# Editing a minibinder against a bacterial peroxiredoxin

The target was a thioredoxin-dependent peroxiredoxin from Saccharospirillaceae, with this sequence: MRTVTINQQVPDFIVPATNNKNVRLSALKGYNVILYFYPKDATPGCTIESQDFAANYNSFRATNTLVFGVSRDSLESHEQFKAAQILPFELISDENQALSALFGVIKPRTLKDQTFMGMIRSTFLIDSDGILRKEWRDISVKEHVHEVLAYCQRLSEPGLKRTNIS

The starting design was a helical minibinder of 75 residues: SLDEALKKLYDQMDEEEQKKYDEAREYLDKRAGAKTGDDLRKYFKEFDKEGDDTKEELADAFDLPAEVIDLLLSQ

The predicted pose of the binder on its target:
Amino acid sequence: MRTVTINQQVPDFIVPATNNKNVRLSALKGYNVILYFYPKDATPGCTIESQDFAANYNSFRATNTLVFGVSRDSLESHEQFKAAQILPFELISDENQALSALFGVIKPRTLKDQTFMGMIRSTFLIDSDGILRKEWRDISVKEHVHEVLAYCQRLSEPGLKRTNIS
Amino acid sequence: SLDEALKKLYDQMDEEEQKKYDEAREYLDKRAGAKTGDDLRKYFKEFDKEGDDTKEELADAFDLPAEVIDLLLSQ
Repeated sequence: MRTVTINQQVPDFIVPATNNKNVRLSALKGYNVILYFYPKDATPGCTIESQDFAANYNSFRATNTLVFGVSRDSLESHEQFKAAQILPFELISDENQALSALFGVIKPRTLKDQTFMGMIRSTFLIDSDGILRKEWRDISVKEHVHEVLAYCQRLSEPGLKRTNIS
Repeated sequence: SLDEALKKLYDQMDEEEQKKYDEAREYLDKRAGAKTGDDLRKYFKEFDKEGDDTKEELADAFDLPAEVIDLLLSQ
């Protein structure tokens, strides 16, 4: 019941991030916001995903979109990962998993007939009014960022028509 | 050879799985230059220090069958 819902307002939150920042969703109104949730800093999938977002950062910014990565790692771990990968955006530290729970990205998983709670790699797009417009759950990192960017560009189609008109 | 073993697994995949495998191979070739089975093994072994959770994370991350990851990380 506490998960977010497509086409509805995302409940406000404030969470710590790299570069001594606190990210409050309501303060980001006016920007589209991508949250990409990943299991752990410096693993192969998370590194590739973060590198792909970084490589397309200017294209996201051209759609008025901010990008934040989210994982349970500490701010110290995030600072090291951000520096190692030269990420041009901030990483949110969700150590208490409150943000992950809000977005419903922690699910029971079975490994060798044992059940445990695991992070499901997921990405969410929140529009400039704070409304959840798209979710990608249980994704593979192959071409994922390109798909997310294409959606952000389509979401800007009224803004695309504005850019074409202007 | 590793390539022959990968080909055998590939031939056992259905059409959807084969497409996902081809996409993963092309993606890793472009990003890491991993053209051969030995290249893939070397690439994936960089991450094999965390046990079963790492194997599952790699399989999910690249959308590959677990058998492929097991083969690549085997000795």

The site on the target included a helical stretch carrying Pro44, Gly45, Cys46, Thr47, Ile48, Gln51 and Asp52. Beside it lay a loop running from Asp138 to Glu143, in which nonpolar Val141 sat among polar and charged residues such as Ser140 and Lys142. The basic side chains of Arg109, Lys112 and Arg121 also belonged to the site.

All structures and binding effects described here were predicted by computation, and none was measured. Each mutant was made from, and compared with, the baseline, meaning the best design up to that point.

## 1. Glu23→Met

The edit Glu23→Met, in the binder's second helix, left the ranking about the same. It exchanged a negative charge for a flexible, nonpolar side chain of similar length. Neither the starting design nor the mutant could be placed on the target with confidence, so there were no contacts to compare. The starting design remained the baseline.

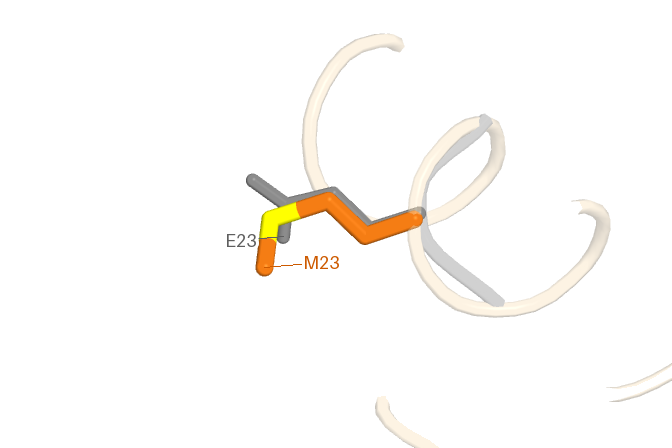
Glu23→Met, with the old binder laid onto the new pose, the old side chain gray and the new one orange; target residues, blue in the close-ups, are too distant to be drawn here. Dashes in these pictures mark polar contacts in a single prediction; the text goes by what most predictions agree on, which may be fewer bonds.

## 2. Ala24→Tyr

One position along the same helix, Ala24→Tyr was computed to be unfavorable. Alanine suits a helix and takes up little room, whereas tyrosine needs space for an aromatic ring. Crowding was therefore a possible cause, but neither design had a reliable binding pose in which to check it. The edit was dropped.

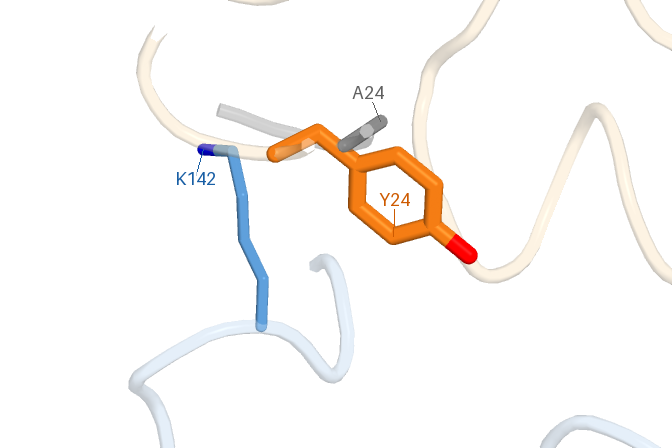
Ala24→Tyr in the binder, shown with target Lys142.

## 3. Ala24→Gln and Phe47→Gln

This mutant combined Ala24→Gln in the second helix with Phe47→Gln in the third, and it ranked lower than the baseline. Polar amides replaced a small methyl group at one position and a hydrophobic ring at the other. With the binding pose still uncertain and the edits made together, the decline could not be assigned to either. Neither was kept.

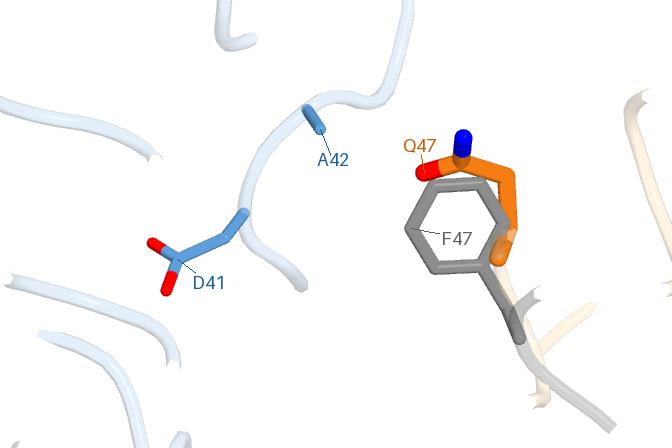
Phe47→Gln with target Asp41 and Ala42, the old binder laid onto the new pose.

## 4. Tyr27→Ala

The mutant carrying Tyr27→Ala, in the second helix, ranked lower and was set aside. The edit removed both a ring that can pack against other side chains and a hydroxyl that can form hydrogen bonds. Either loss may have mattered, though no dependable contacts were available to explain the result.

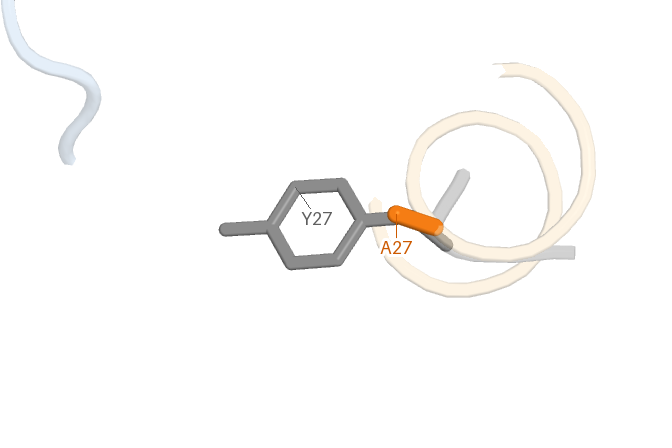
Tyr27→Ala, with the old binder laid onto the new pose and no target residue near enough to draw.

## 5. Phe47→Glu

In the third helix, Phe47→Glu was computed to be unfavorable, so the starting design stayed in place. The binder's position on the target was unresolved before and after the edit. Both mutants with a polar residue at position 47 had now ranked lower, which suggested a preference for a hydrophobic side chain, although only this one tested the position alone.

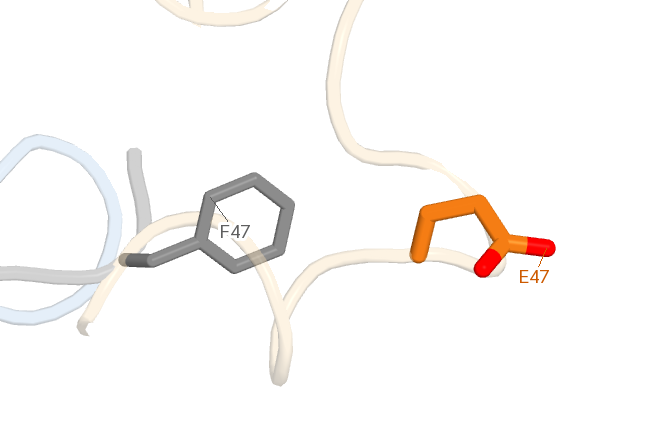
Phe47→Glu, with the old binder laid onto the new pose and no target residue within drawing range.

## 6. Asp63→Lys

Asp63→Lys, in the loop after the binder's fourth helix, ranked higher and became the new baseline. Unlike the starting design, this mutant was modelled in a confident pose. Its Lys63 lay against target Asp138 and Ser140 and formed a salt bridge with Asp138.

Charge offered a likely explanation. In the same pose, the original aspartate would have faced another negative side chain, so the lysine probably turned a repulsion into an attraction.

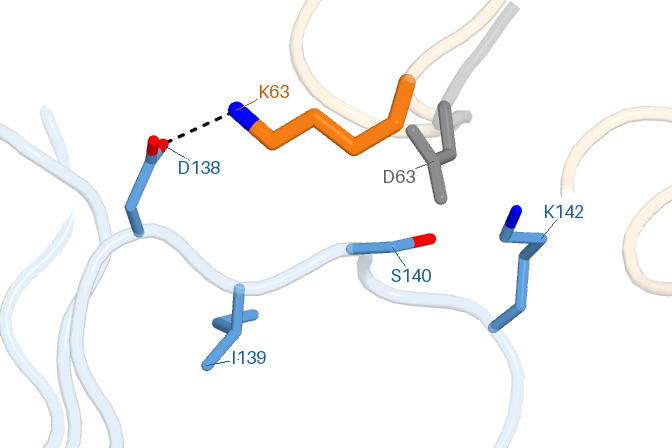
Asp63→Lys beside target Asp138, Ile139, Ser140 and Lys142.

## 7. Asp52→Gly

The edit Asp52→Gly, in the binder loop between the third and fourth helices, was computed to be roughly neutral. Neither the aspartate nor the glycine made a consistent contact with the target. Removing a charge and loosening the backbone apparently mattered little at a position with no partner across the interface. The baseline kept its aspartate.

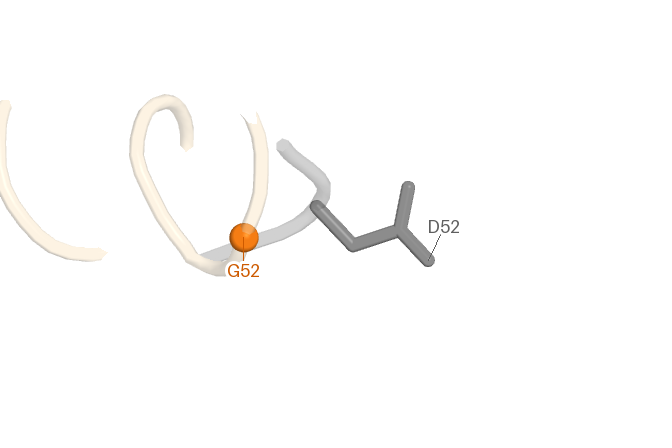
Asp52→Gly in the binder, with no target residue close enough to appear.

## 8. Glu23→Trp

With Glu23→Trp in the second helix, the design ranked lower. In the baseline, binder Glu23 rested against target Lys142 and formed a salt bridge with it, whereas the mutant no longer had a well-defined pose.

Tryptophan cannot supply that charge pairing, and it is much bulkier. Methionine had also removed the charge, without a clear penalty, but in a design whose pose was already uncertain. The cost here may thus have come from the ring's size, from a salt bridge that mattered only once the pose was established, or from both. Glu23 was retained.

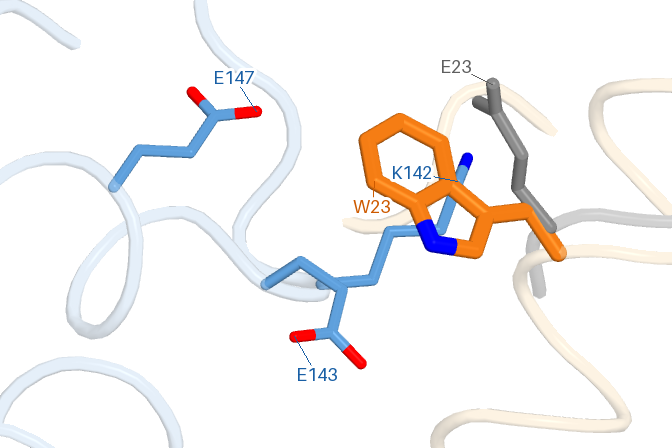
Glu23→Trp with target Lys142, Glu143 and Glu147.

## 9. Leu58→Val

Leu58→Val, in the fourth helix, ranked about level with the baseline and was not carried forward. The shorter valine still packed against target Pro44, as the leucine had.

Other contacts shifted. Binder Phe44 reached target Pro44, binder Phe47 gained target Thr43 while losing Ile48, and binder Asp53 formed a salt bridge with target Lys40. Meanwhile, binder Lys20 lost its backbone hydrogen bond to target Lys142, and binder Glu56 lost touch with target Leu111. These gains and losses seemed to cancel.

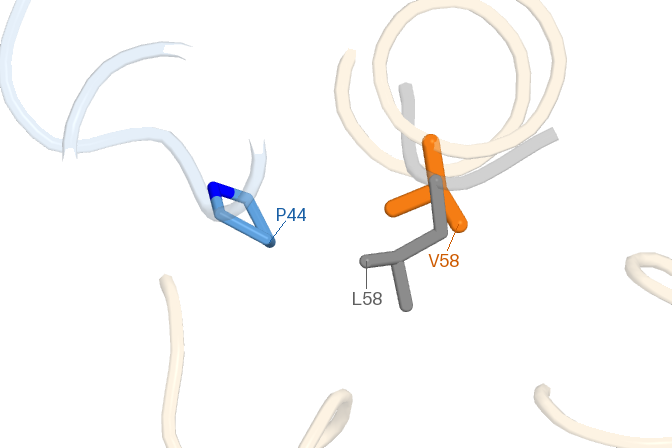
Leu58→Val next to target Pro44.

## 10. Ala32→Lys

In the second helix, Ala32→Lys was computed to be strongly favorable. The alanine had made no lasting contact, but the longer, positively charged lysine reached target Asp52 and formed a salt bridge.

Its neighbours changed partners as well. Binder Arg31 gave up its salt bridge with target Asp52 and its hydrogen bond to target Gln51, and instead packed and paired with target Glu143. Binder Lys30 lost its own bridge to Glu143, while binder Ala24 came against target Lys142. The gain plausibly reflected a better overall match between this helix and the target's acidic residues. Lys32 joined Lys63 in the baseline.

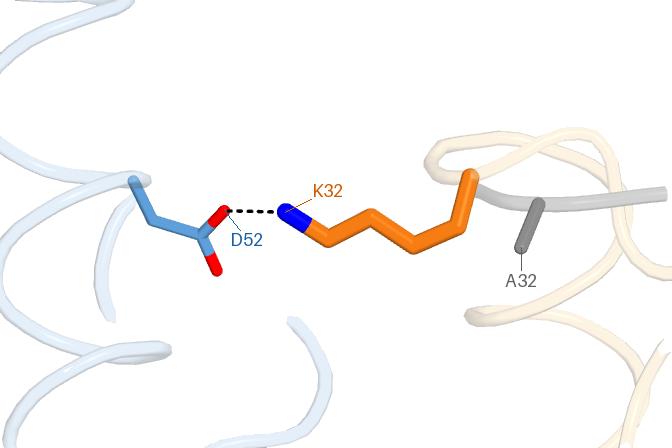
Ala32→Lys with target Asp52.

## 11. Ala24→Gln and Tyr27→Gly

Made together in the second helix, Ala24→Gln and Tyr27→Gly ranked far lower. In the baseline, binder Ala24 touched target Lys142, while binder Tyr27 lay against target Lys142 and Glu143 and hydrogen-bonded to target Asp52. The mutant could not be placed reliably.

Glycine removed the whole tyrosine side chain and tends to destabilize helices, and glutamine may have been too large for position 24. Both ideas fitted the earlier results at these positions, but this mutant could not separate them. Both edits were discarded.

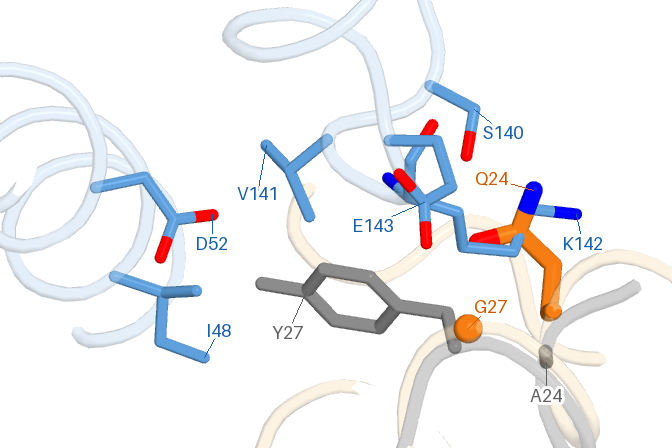
Tyr27→Gly and Ala24→Gln, with the mutant laid onto the earlier design's pose, among target Ile48, Asp52, Ser140, Val141, Lys142 and Glu143.

## 12. Lys20→Ile and Asp48→Val

This mutant paired Lys20→Ile in the second helix with Asp48→Val in the loop after the third, and it ranked far higher. Binder Lys20 had made a backbone hydrogen bond to target Lys142, which Ile20 only grazed. Binder Asp48 had lacked a steady partner, whereas Val48 packed against target Pro44.

Elsewhere, binder Phe47 gained contact with target Gln51, and binder Glu57 settled against target Gly45 and hydrogen-bonded to the backbone of Cys46. Binder Ala24 lost its packing against target Lys142.

Valine's nonpolar surface suits a proline ring, and removing binder Lys20 may have eased repulsion from target Lys142. Neither edit was tested alone, so the credit belonged to the pair, and both entered the baseline.

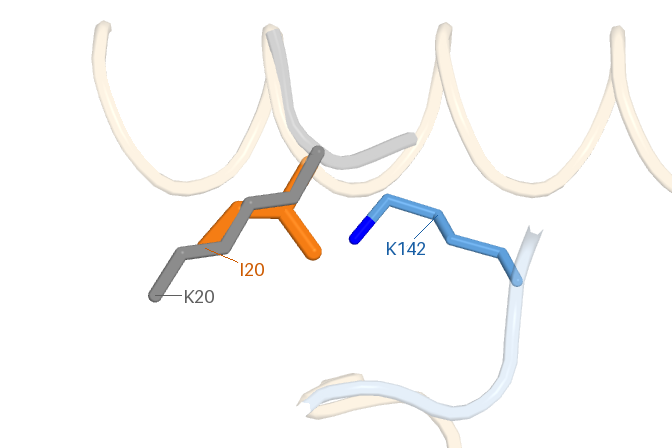
Lys20→Ile near target Lys142.

## 13. Tyr43→Leu

Tyr43→Leu, in the third helix, was computed to be strongly unfavorable. The binder's tyrosine had packed against target Ile48, but the leucine made no consistent contact with the target. Although leucine is hydrophobic, it is shorter and differently shaped, and it probably could not span the gap. The baseline kept Tyr43.

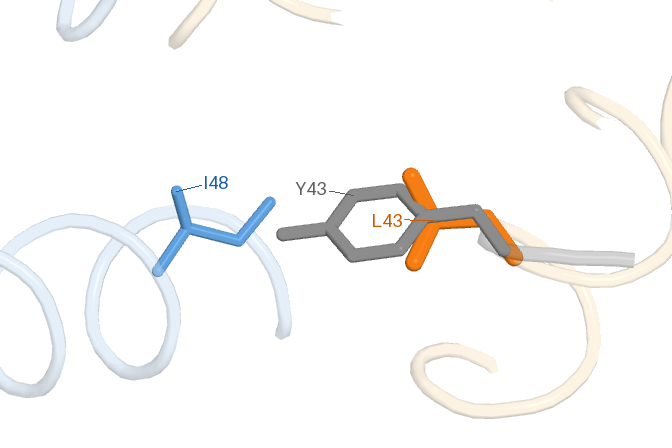
Tyr43→Leu with target Ile48.

## 14. Phe62→Val

The design ranked far lower with Phe62→Val in the fourth helix. Binder Phe62 had packed against target Ile48 and Val141, linking the helical and loop parts of the site. Valine only brushed those residues and target Lys142.

Next door, binder Lys63 lost both its packing and its salt bridge with target Asp138. The large ring therefore appeared to cover a hydrophobic patch while also helping to position its neighbour. The edit was not adopted.

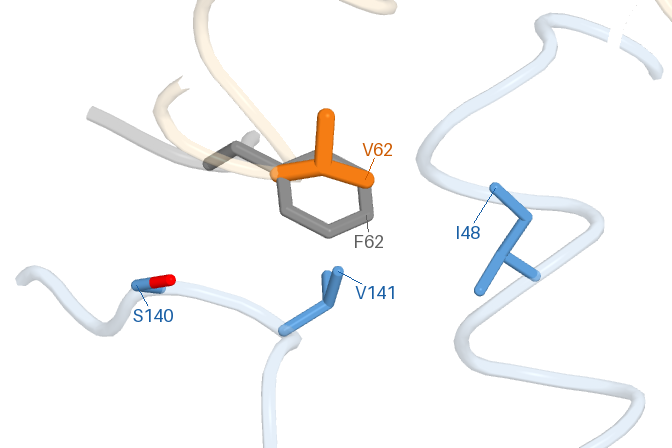
Phe62→Val with target Ile48, Ser140 and Val141.

## 15. Ala24→Tyr

Made again, now on the current baseline, Ala24→Tyr in the second helix ranked far lower. Binder Ala24 had only a glancing contact with target Lys142, yet with tyrosine there the binding pose became uncertain. Every mutant that enlarged this residue had ranked lower, suggesting that alanine was useful mainly for its small size. The baseline was unchanged.

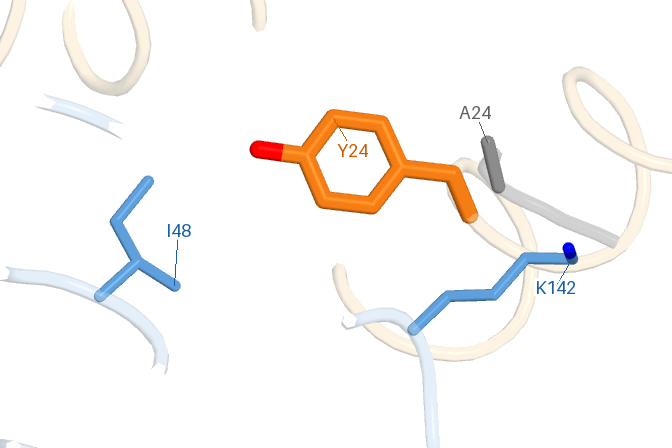
Ala24→Tyr with target Ile48 and Lys142, the mutant laid onto the earlier design's pose.

## The best design and what the predictions favored

The best design was mutant 12, which carried Lys20→Ile, Ala32→Lys, Asp48→Val and Asp63→Lys. It ranked far higher than the starting design and had a confidently predicted interface.

Its sequence was: SLDEALKKLYDQMDEEEQKIYDEAREYLDKRKGAKTGDDLRKYFKEFVKEGDDTKEELADAFKLPAEVIDLLLSQ

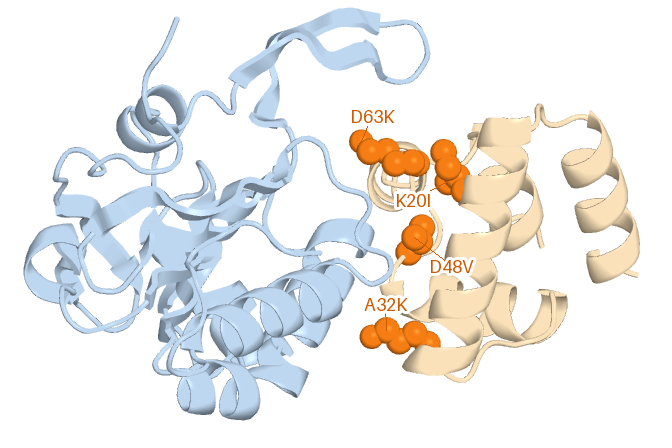
The whole final complex, with the target pale blue, the binder pale orange and the side chains that differ from the start as orange spheres.

The predictions favored a hydrophobic centre over target Pro44, Ile48 and Val141. Aromatic side chains at binder positions 43, 47 and 62 gathered around Ile48, while binder Val48 and Leu58 lay against Pro44. Position 58 tolerated valine as well as leucine.

Around that centre, they favored complementary charges. Binder Lys32 and Lys63 paired with target Asp52 and Asp138, respectively, and each was supported by a single edit. Binder Arg31 paired with target Glu143 and binder Glu23 with target Lys142, while binder Tyr27 supplied a ring and a hydrogen bond nearby. Binder Asp53, Glu57 and Asp60 met target Lys112, Arg121 and Arg109, respectively, and binder Ala61 made a backbone hydrogen bond with target Val141, though these positions were never edited.

The predictions argued against bulk at binder position 24, tryptophan at 23, loss of the ring at 27, a polar residue at 47, smaller aliphatic residues at 43 and 62, and a negative charge at 63.